Reading side-chain changes in a minibinder for protein-L-isoaspartate O-methyltransferase

The surface covered by this minibinder was a patch of strands and neighbouring loops on a bacterial protein-L-isoaspartate O-methyltransferase. Nothing was measured in a laboratory: all structures and effects on binding were computed.

Target sequence: MTDYSQSRRKMVDNQLRTNDVTDHRILDAMEAIPRERFVPASKKAIAYIDEDLPVGPADCGRVLMKPHIFGKLVQLAEIREDHVVLVVGAGAGYSAAVLSNLAASIVALEENEDLVKSATDVLVDLGIENAVVVDGPLVKGYASEGPYDVIFVDGAVETLPSVLTDQLKPLGRLVVVEGQGGAGVARLYQKSGEAVSSRFGFNAAAGLLPGFAAAEEFVF

Starting binder, 67 residues: MTESDREAREAAERRIGAALAERMERVGGDLRRLLEALRREGPEIAQDPHERVRLSRAMSALRRALR

The predicted pose of the binder on its target:
């Protein structure tokens, strides 16, 4: 399985188009970016199945989001070519690579040192120049290079910290999967002035990002 | 204006246009070479993550301007 181009095209045709991903920029980007480069060697043969896949060192708990949820989440963000984007939870770097085809600048935040290294190496190997992996706690965002037009949270959270929406530009958007399992939903947060509102996007399950589990009894 | 004067003016305008296009091509080529060198040396040039982000953004902006 050294040529994945047919599998990649089938992912676009059978997983994205069939799940209402209609933005041709997203479809083209996901067909161009070699998803197999972002999974462990043992998983390359199944890189294009529509499932979350483990990435990074064994048992690190991190996953690559399944294609149709990822595609729909990117579409919900309404990314433009002049946008500056923060990816929260860059993982293996796949989302940063795809978004680099859609936006002007990607800051890809990751807290796992092994993932920071491997994601950086893959982005360099692919010649991706407008995405930079930075290390730091996911829950804090990356304010020093903000604010951002879009914040893409590459995974699920139980509670979204306000520090992330604070890093949006005026009119900026944040997309995230909230909740776990069958109760999970993708939501769009949008800033207007200093106010932040949110709306339901679609039902979605994604892997929980570290540091975002609910620890309190408060709710939004 | 004589036919000879008209021909001389038109020739001069073509030469100026060609020279300008050649300068723009040279500048573009020089900037592309610089961009390539910065890409090759990026990790060694910008160890600080903030500098890496700023360099990446500058390179992206330059690439868009050269399109």
């Amino acid at each position: 399985m050294t040529d994945y181009s047919q599998s990649r095209r089938k992912m676009v045709d059978n997983q994205l188009r069939t799940n209402d991903v209609t933005d041709h920029r997203i479809l083209d980007a996901m067909e161009a970016i070699p998803r197999e480069r972002f999974v462990p060697a043992s998983k390359k043969a199944i890189a294009y199945i529509d499932e979350d896949l483990p990435v990074g060192p064994a048992d690190c708990g991190r996953v690559l989001m399944k294609p149709h949820i990822f595609g729909k989440l990117v579409q919900l963000a309404e990314i433009r070519e002049d946008h500056v984007v923060l990816v929260v939870g860059a993982g293996a770097g796949y989302s940063a690579a795809v978004l680099s085809n859609l936006a002007a600048s990607i800051v890809a935040l990751e807290e796992n040192e092994d993932l920071v290294k491997s994601a950086t190496d893959v982005l360099v190997d692919l010649g991706i120049e407008n995405a930079v992996v930075v290390d730091g706690p996911l829950v804090k965002g990356y304010a020093s290079e903000g604010p951002y037009d879009v914040i893409f949270v590459d995974g699920a959270v139980e509670t979204l910290p306000s520090v992330l929406t604070d890093q949006l530009k005026p009119l900026g958007r944040l997309v995230v999967v909230e909740g776990q399992g069958g109760a999970g939903v993708a939501r769009l947060y949008q800033k207007s002035g200093e106010a932040v509102s949110s709306r339901f996007g679609f039902n979605a399950a994604a892997g929980l990002l570290p540091g975002f589990a609910a620890a309190e009894e408060f709710v939004f | 204006m004589t036919e000879s004067d008209r021909e001389a003016r038109e020739a001069a305008e073509r030469r100026i246009g060609a020279a300008l296009a050649e300068r723009m091509e040279r500048v573009g080529g020089d900037l592309r070479r610089l961009l390539e060198a910065l890409r090759r040396e990026g990790p060694e040039i910008a160890q600080d993550p903030h500098e890496r982000v700023r360099l990446s953004r500058a390179m992206s902006a330059l690439r868009r301007a050269l399109r």

The binder's third helix made most of the starting contacts, lying across target Val107 and Val132 in the strands and reaching target Glu129 and Glu145 in the loops. Each design was built on, and compared with, the best one so far, called the reference.

The first design combined R54H and R57V in the third helix. Both arginines had formed salt bridges with target Glu145. Binder Arg57 had also hydrogen-bonded to that residue's backbone and to target Ser105, against which it packed. The pair probably impaired binding, according to the prediction. No reliable bound arrangement emerged, but losing two positive charges beside a glutamate was a plausible cause.

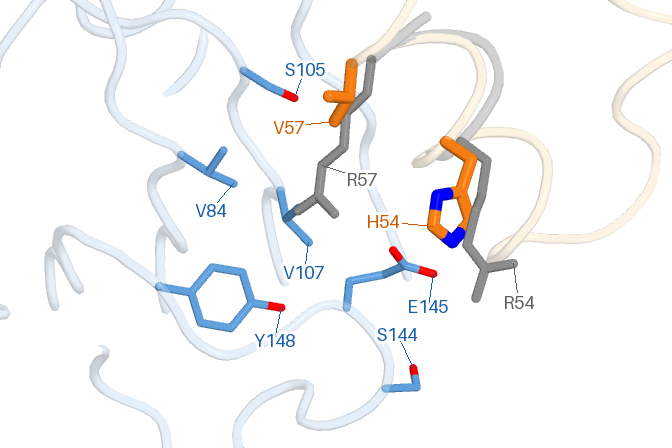
R57V and R54H near target Ser105 and Glu145, with old side chains in gray, new ones in orange and target residues in blue. Here and below, any dashes link polar atoms that lie close in one sampled model; the discussion ignores those that don't recur across predictions.

Next, V53D accompanied R54H. Binder Val53 had rested against target Val107, Val132 and Glu145, and binder Arg54 had paired with that glutamate. This variant was predicted to bind the target worse, and its placement was uncertain. An aspartate would be expected to sit poorly between hydrophobic valines and another acid, although its effect was not isolated.

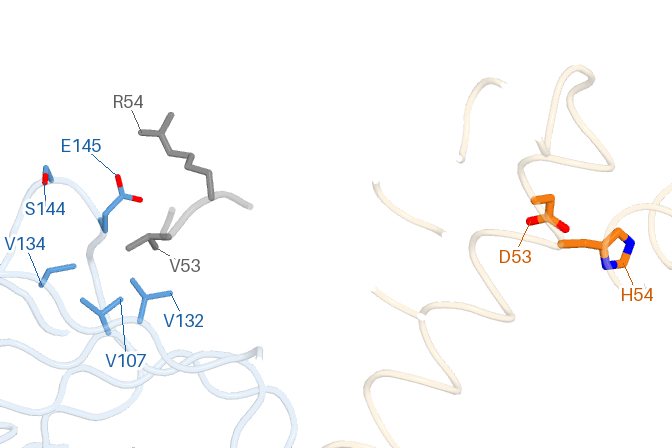
V53D and R54H, laid onto the reference pose, near target Val107, Val132 and Glu145.

R57N alone replaced the arginine that linked target Ser105 and Glu145. What happened to predicted binding was that it went down. The new contacts could not be established, but asparagine, short and neutral, presumably could not span both partners or replace the salt bridge.

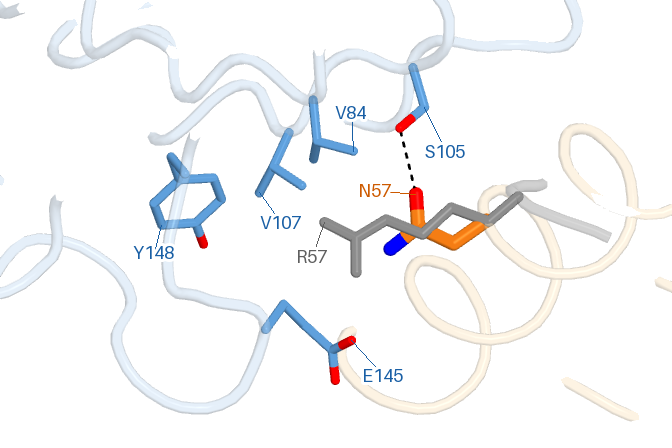
R57N beside target Ser105, Val107 and Glu145.

V53I and M59R came together. Binder Val53 had touched target Val107, Val132 and Glu145, while binder Met59 had leaned on target Glu129. With these substitutions, the binder was modelled to hold the target far more tightly. Binder Ile53 kept the same partners, perhaps filling the space better with its extra carbon. Binder Arg59 still packed against Glu129 and added a salt bridge and a hydrogen bond to its backbone. Elsewhere, binder Met1 settled against target Ser144, and binder His50 traded a hydrogen bond to Ser144 for packing against Glu145. Neither substitution could be credited alone, and both entered the new reference.

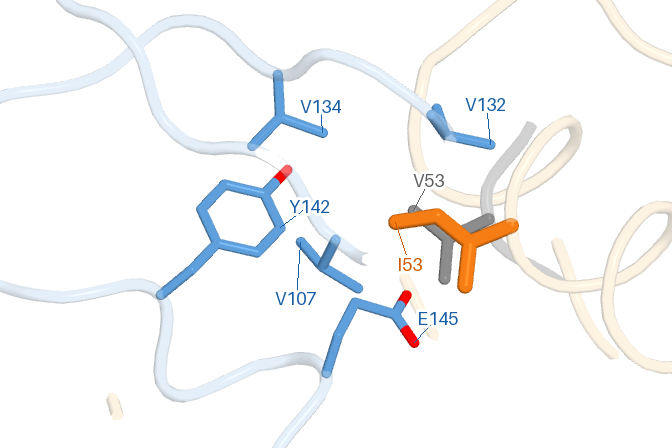
V53I among target Val107, Val132, Tyr142 and Glu145.

A37T changed a second-helix alanine that had no lasting contact with the target. By the calculation, it probably impaired binding severely, and no dependable pose was found. Interface contacts did not explain this, though threonine's branched side chain may have disturbed the helix or its packing.

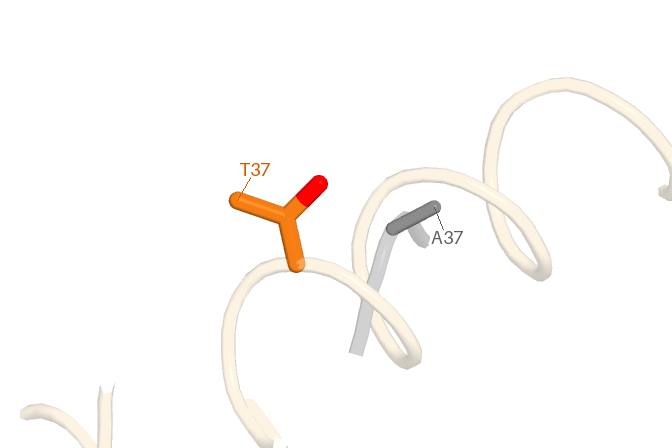
A37T, laid onto the reference pose, with no target residue close enough to draw.

Another design carried R39F, R52K and R57A. Binder Arg39, in the second helix, had packed and formed a salt bridge with target Glu129. Binder Arg52 had touched target Val132 and hydrogen-bonded to the backbone of target Val133, and binder Arg57 had held target Ser105 and Glu145. The variant was expected to bind worse. In the binder, Phe39 and Lys52 kept only the packing, and Ala57 made no steady contact. Binder Arg9 gained a hydrogen bond to the backbone of target Gly146, and binder Ser56 met target Asn130, but these gains apparently did not offset the lost polar interactions.

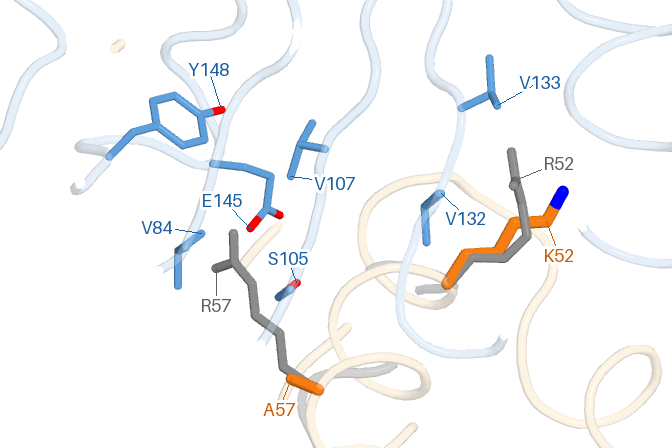
R57A and R52K near target Ser105, Val132, Val133 and Glu145.

S56K replaced a third-helix serine that had hydrogen-bonded to the backbone of target Glu129. Computed binding went sharply down, and the binder could not be placed with confidence. A serine reaching the target's backbone implies a close approach, which may have left too little room for lysine.

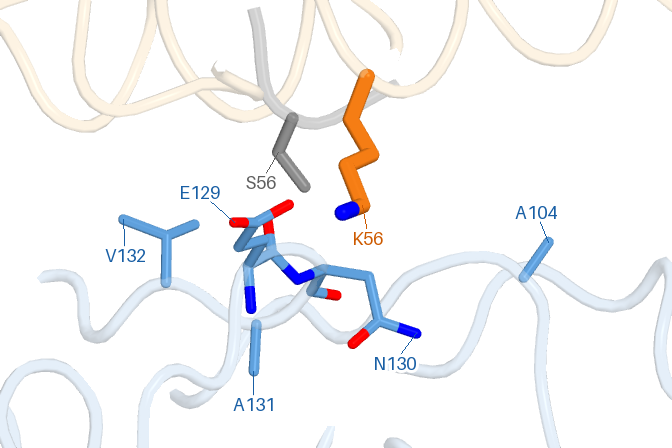
S56K beside target Ala104, Glu129 and Asn130.

R9A, S56E and S60M followed. Binder Arg9, in the first helix, had only grazed target Ser144 and Glu145, while binder Ser56 and Ser60 had hydrogen-bonded to the backbones of target Glu129 and Ala104, respectively. For this combination, the prediction was much looser binding. No trustworthy complex resulted. Crowding at the serine positions would fit the S56K result, but the three effects could not be separated.

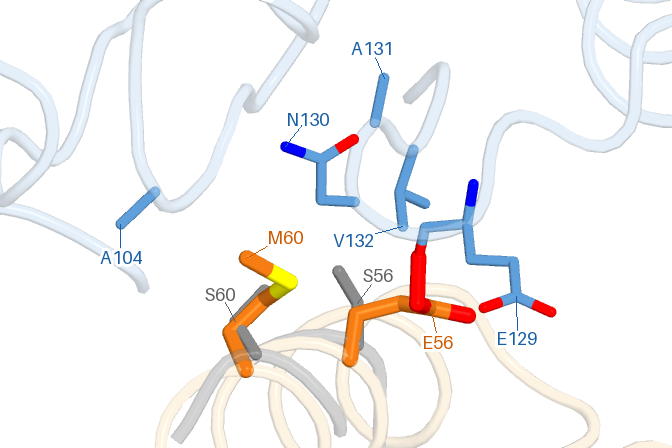
S56E and S60M near target Ala104, Glu129 and Asn130.

R54K exchanged one positive side chain for another at a salt bridge with target Glu145. In the model, this probably weakened binding greatly. The pose was unresolved, so contacts offered no explanation. Keeping the charge was evidently not enough to make the substitution harmless.

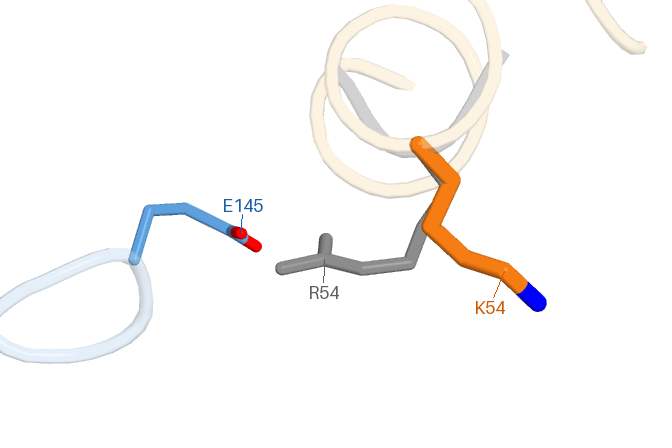
R54K beside target Glu145.

R54Q put a neutral amide in place of the same arginine and its salt bridge. The R54Q variant was predicted to bind the target better, and it became the reference. Binder Gln54 hydrogen-bonded to target Glu145, while binder His50 stopped packing against that residue. With glutamine ahead of arginine and lysine far behind, hydrogen-bond geometry may have mattered more than charge: the first two both end in flat groups that donate hydrogen bonds.

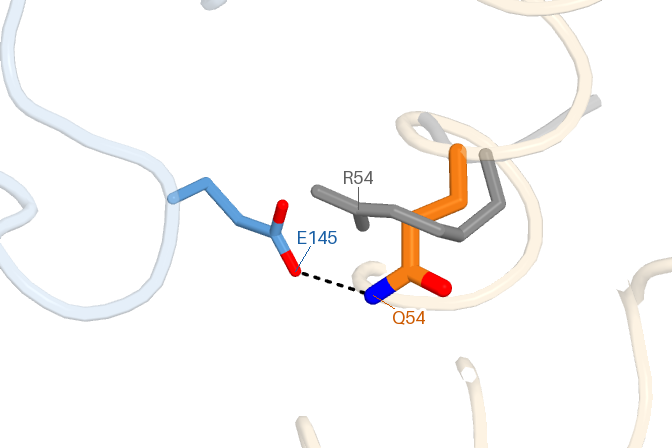
R54Q beside target Glu145.

D48Q, H50R and Q54R were then combined. Binder Asp48, in a loop, had made no steady target contact. Binder His50 had lain against target Tyr142 and, like binder Gln54, hydrogen-bonded to target Glu145. What happened to modelled binding was a steep fall, with no convincing pose. Restoring arginine at binder position 54 undid a favorable step, and another arginine may have fitted poorly in place of the histidine ring, but their shares were unknown.

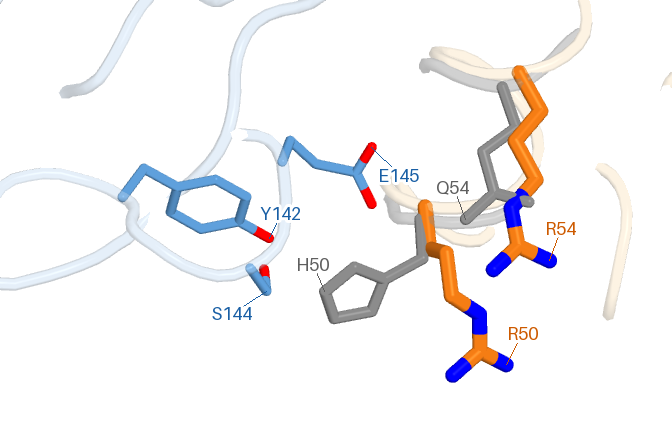
H50R and Q54R near target Tyr142, Ser144 and Glu145.

D5E, L31P and R59M altered one residue in each helix. Binder Asp5 had brushed target Ser144, binder Leu31 had no persistent target contact, and binder Arg59 by now retained only its hydrogen bond to the backbone of target Glu129. On this binder, the trio gave tighter predicted binding, and all three were carried forward. In the new reference, Glu5 still brushed Ser144, Pro31 made no steady contact, and Met59 packed against Glu129. These contacts did not clearly explain the gain, but arginine at position 59 proved dispensable in this setting.

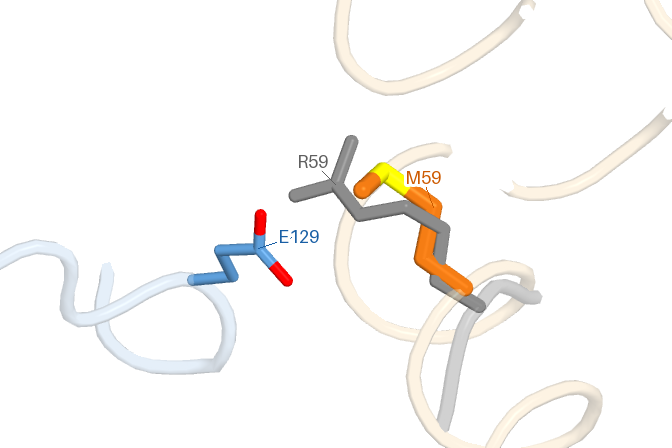
R59M beside target Glu129.

E10D shortened a first-helix glutamate that had no regular partner on the target. It probably made no difference to binding, as computed, and the reference was kept. Binder Asp10 likewise found no partner, consistent with a mild change outside the interface.

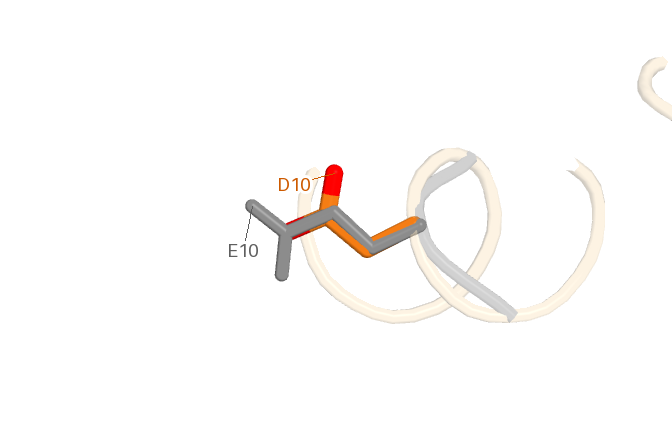
E10D, with no target residue close enough to draw.

M1Y and R57Y introduced two tyrosines. Binder Met1, at the chain's start, had rested on target Ala143 and Ser144, and binder Arg57 had bridged target Ser105 and Glu145. The variant was predicted to bind worse. Binder Tyr1 kept the methionine's partners, binder Tyr57 lay against target Val84 and Ser105, and binder Arg9 gained packing against Glu145. The hydrogen bonds and salt bridge at position 57 were gone, a likely cost in view of R57N.

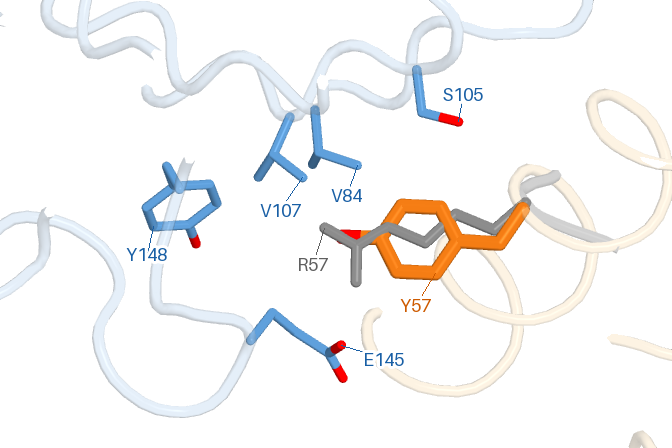
R57Y near target Val84, Ser105 and Glu145.

E5Y and R9G changed the first helix, where binder Glu5 had lightly touched target Ser144, and binder Arg9 had skimmed Ser144 and Glu145. With this pair, the binder was expected to hold the target far more loosely. Binder Tyr5 packed against Ser144, and binder Gly9 made no steady contact. Meanwhile, binder Met1 lost its packing with Ser144, and binder Ile53 lost a contact it had acquired with target Tyr142. Glycine may have loosened the helix, or tyrosine may have displaced its neighbours.

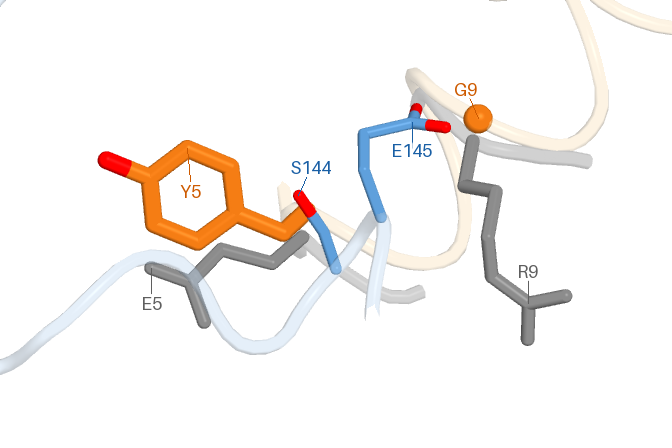
E5Y and R9G near target Ser144 and Glu145.

The best design overall carried D5E, L31P, V53I and R54Q, with position 59 back at methionine. It was predicted to bind far better than the start, through a confidently modelled interface that also included a salt bridge from binder Arg67 to target Glu81.

Final binder: MTESEREAREAAERRIGAALAERMERVGGDPRRLLEALRREGPEIAQDPHERIQLSRAMSALRRALR

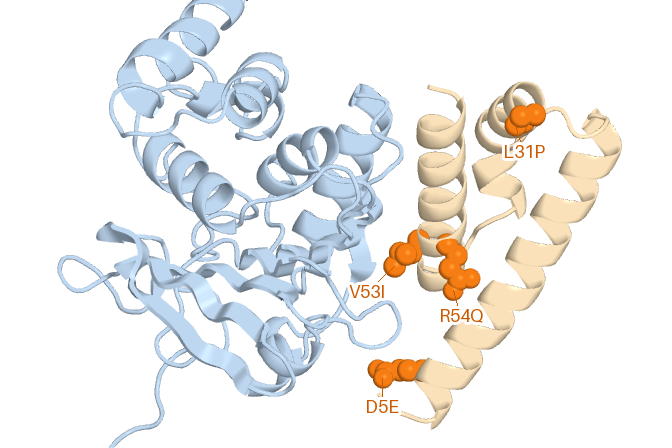
The final complex, with the target in pale blue, the binder in pale orange and side chains that differ from the start as orange spheres.

Taken together, the predictions favored a helix with a hydrophobic centre and well-matched polar residues around it. The centre was binder Ile53, against target Val107, Val132 and Tyr142, although isoleucine was never tested alone. Target Glu145 was best served by binder His50, Gln54 and Arg57, the last also reaching target Ser105. Small serines at binder positions 56 and 60 bonded to the target's backbone. Target Glu129 took salt bridges from binder Arg39 and Arg63 and accepted methionine or arginine at position 59.

The predictions disfavored lysine at binder position 54 or 56, threonine at 37, and every design that gave up Arg57. On the weaker evidence of combined substitutions, they also argued against an acid at 53, larger side chains at both serines, arginine at 50, and tyrosine at 5 paired with glycine at 9.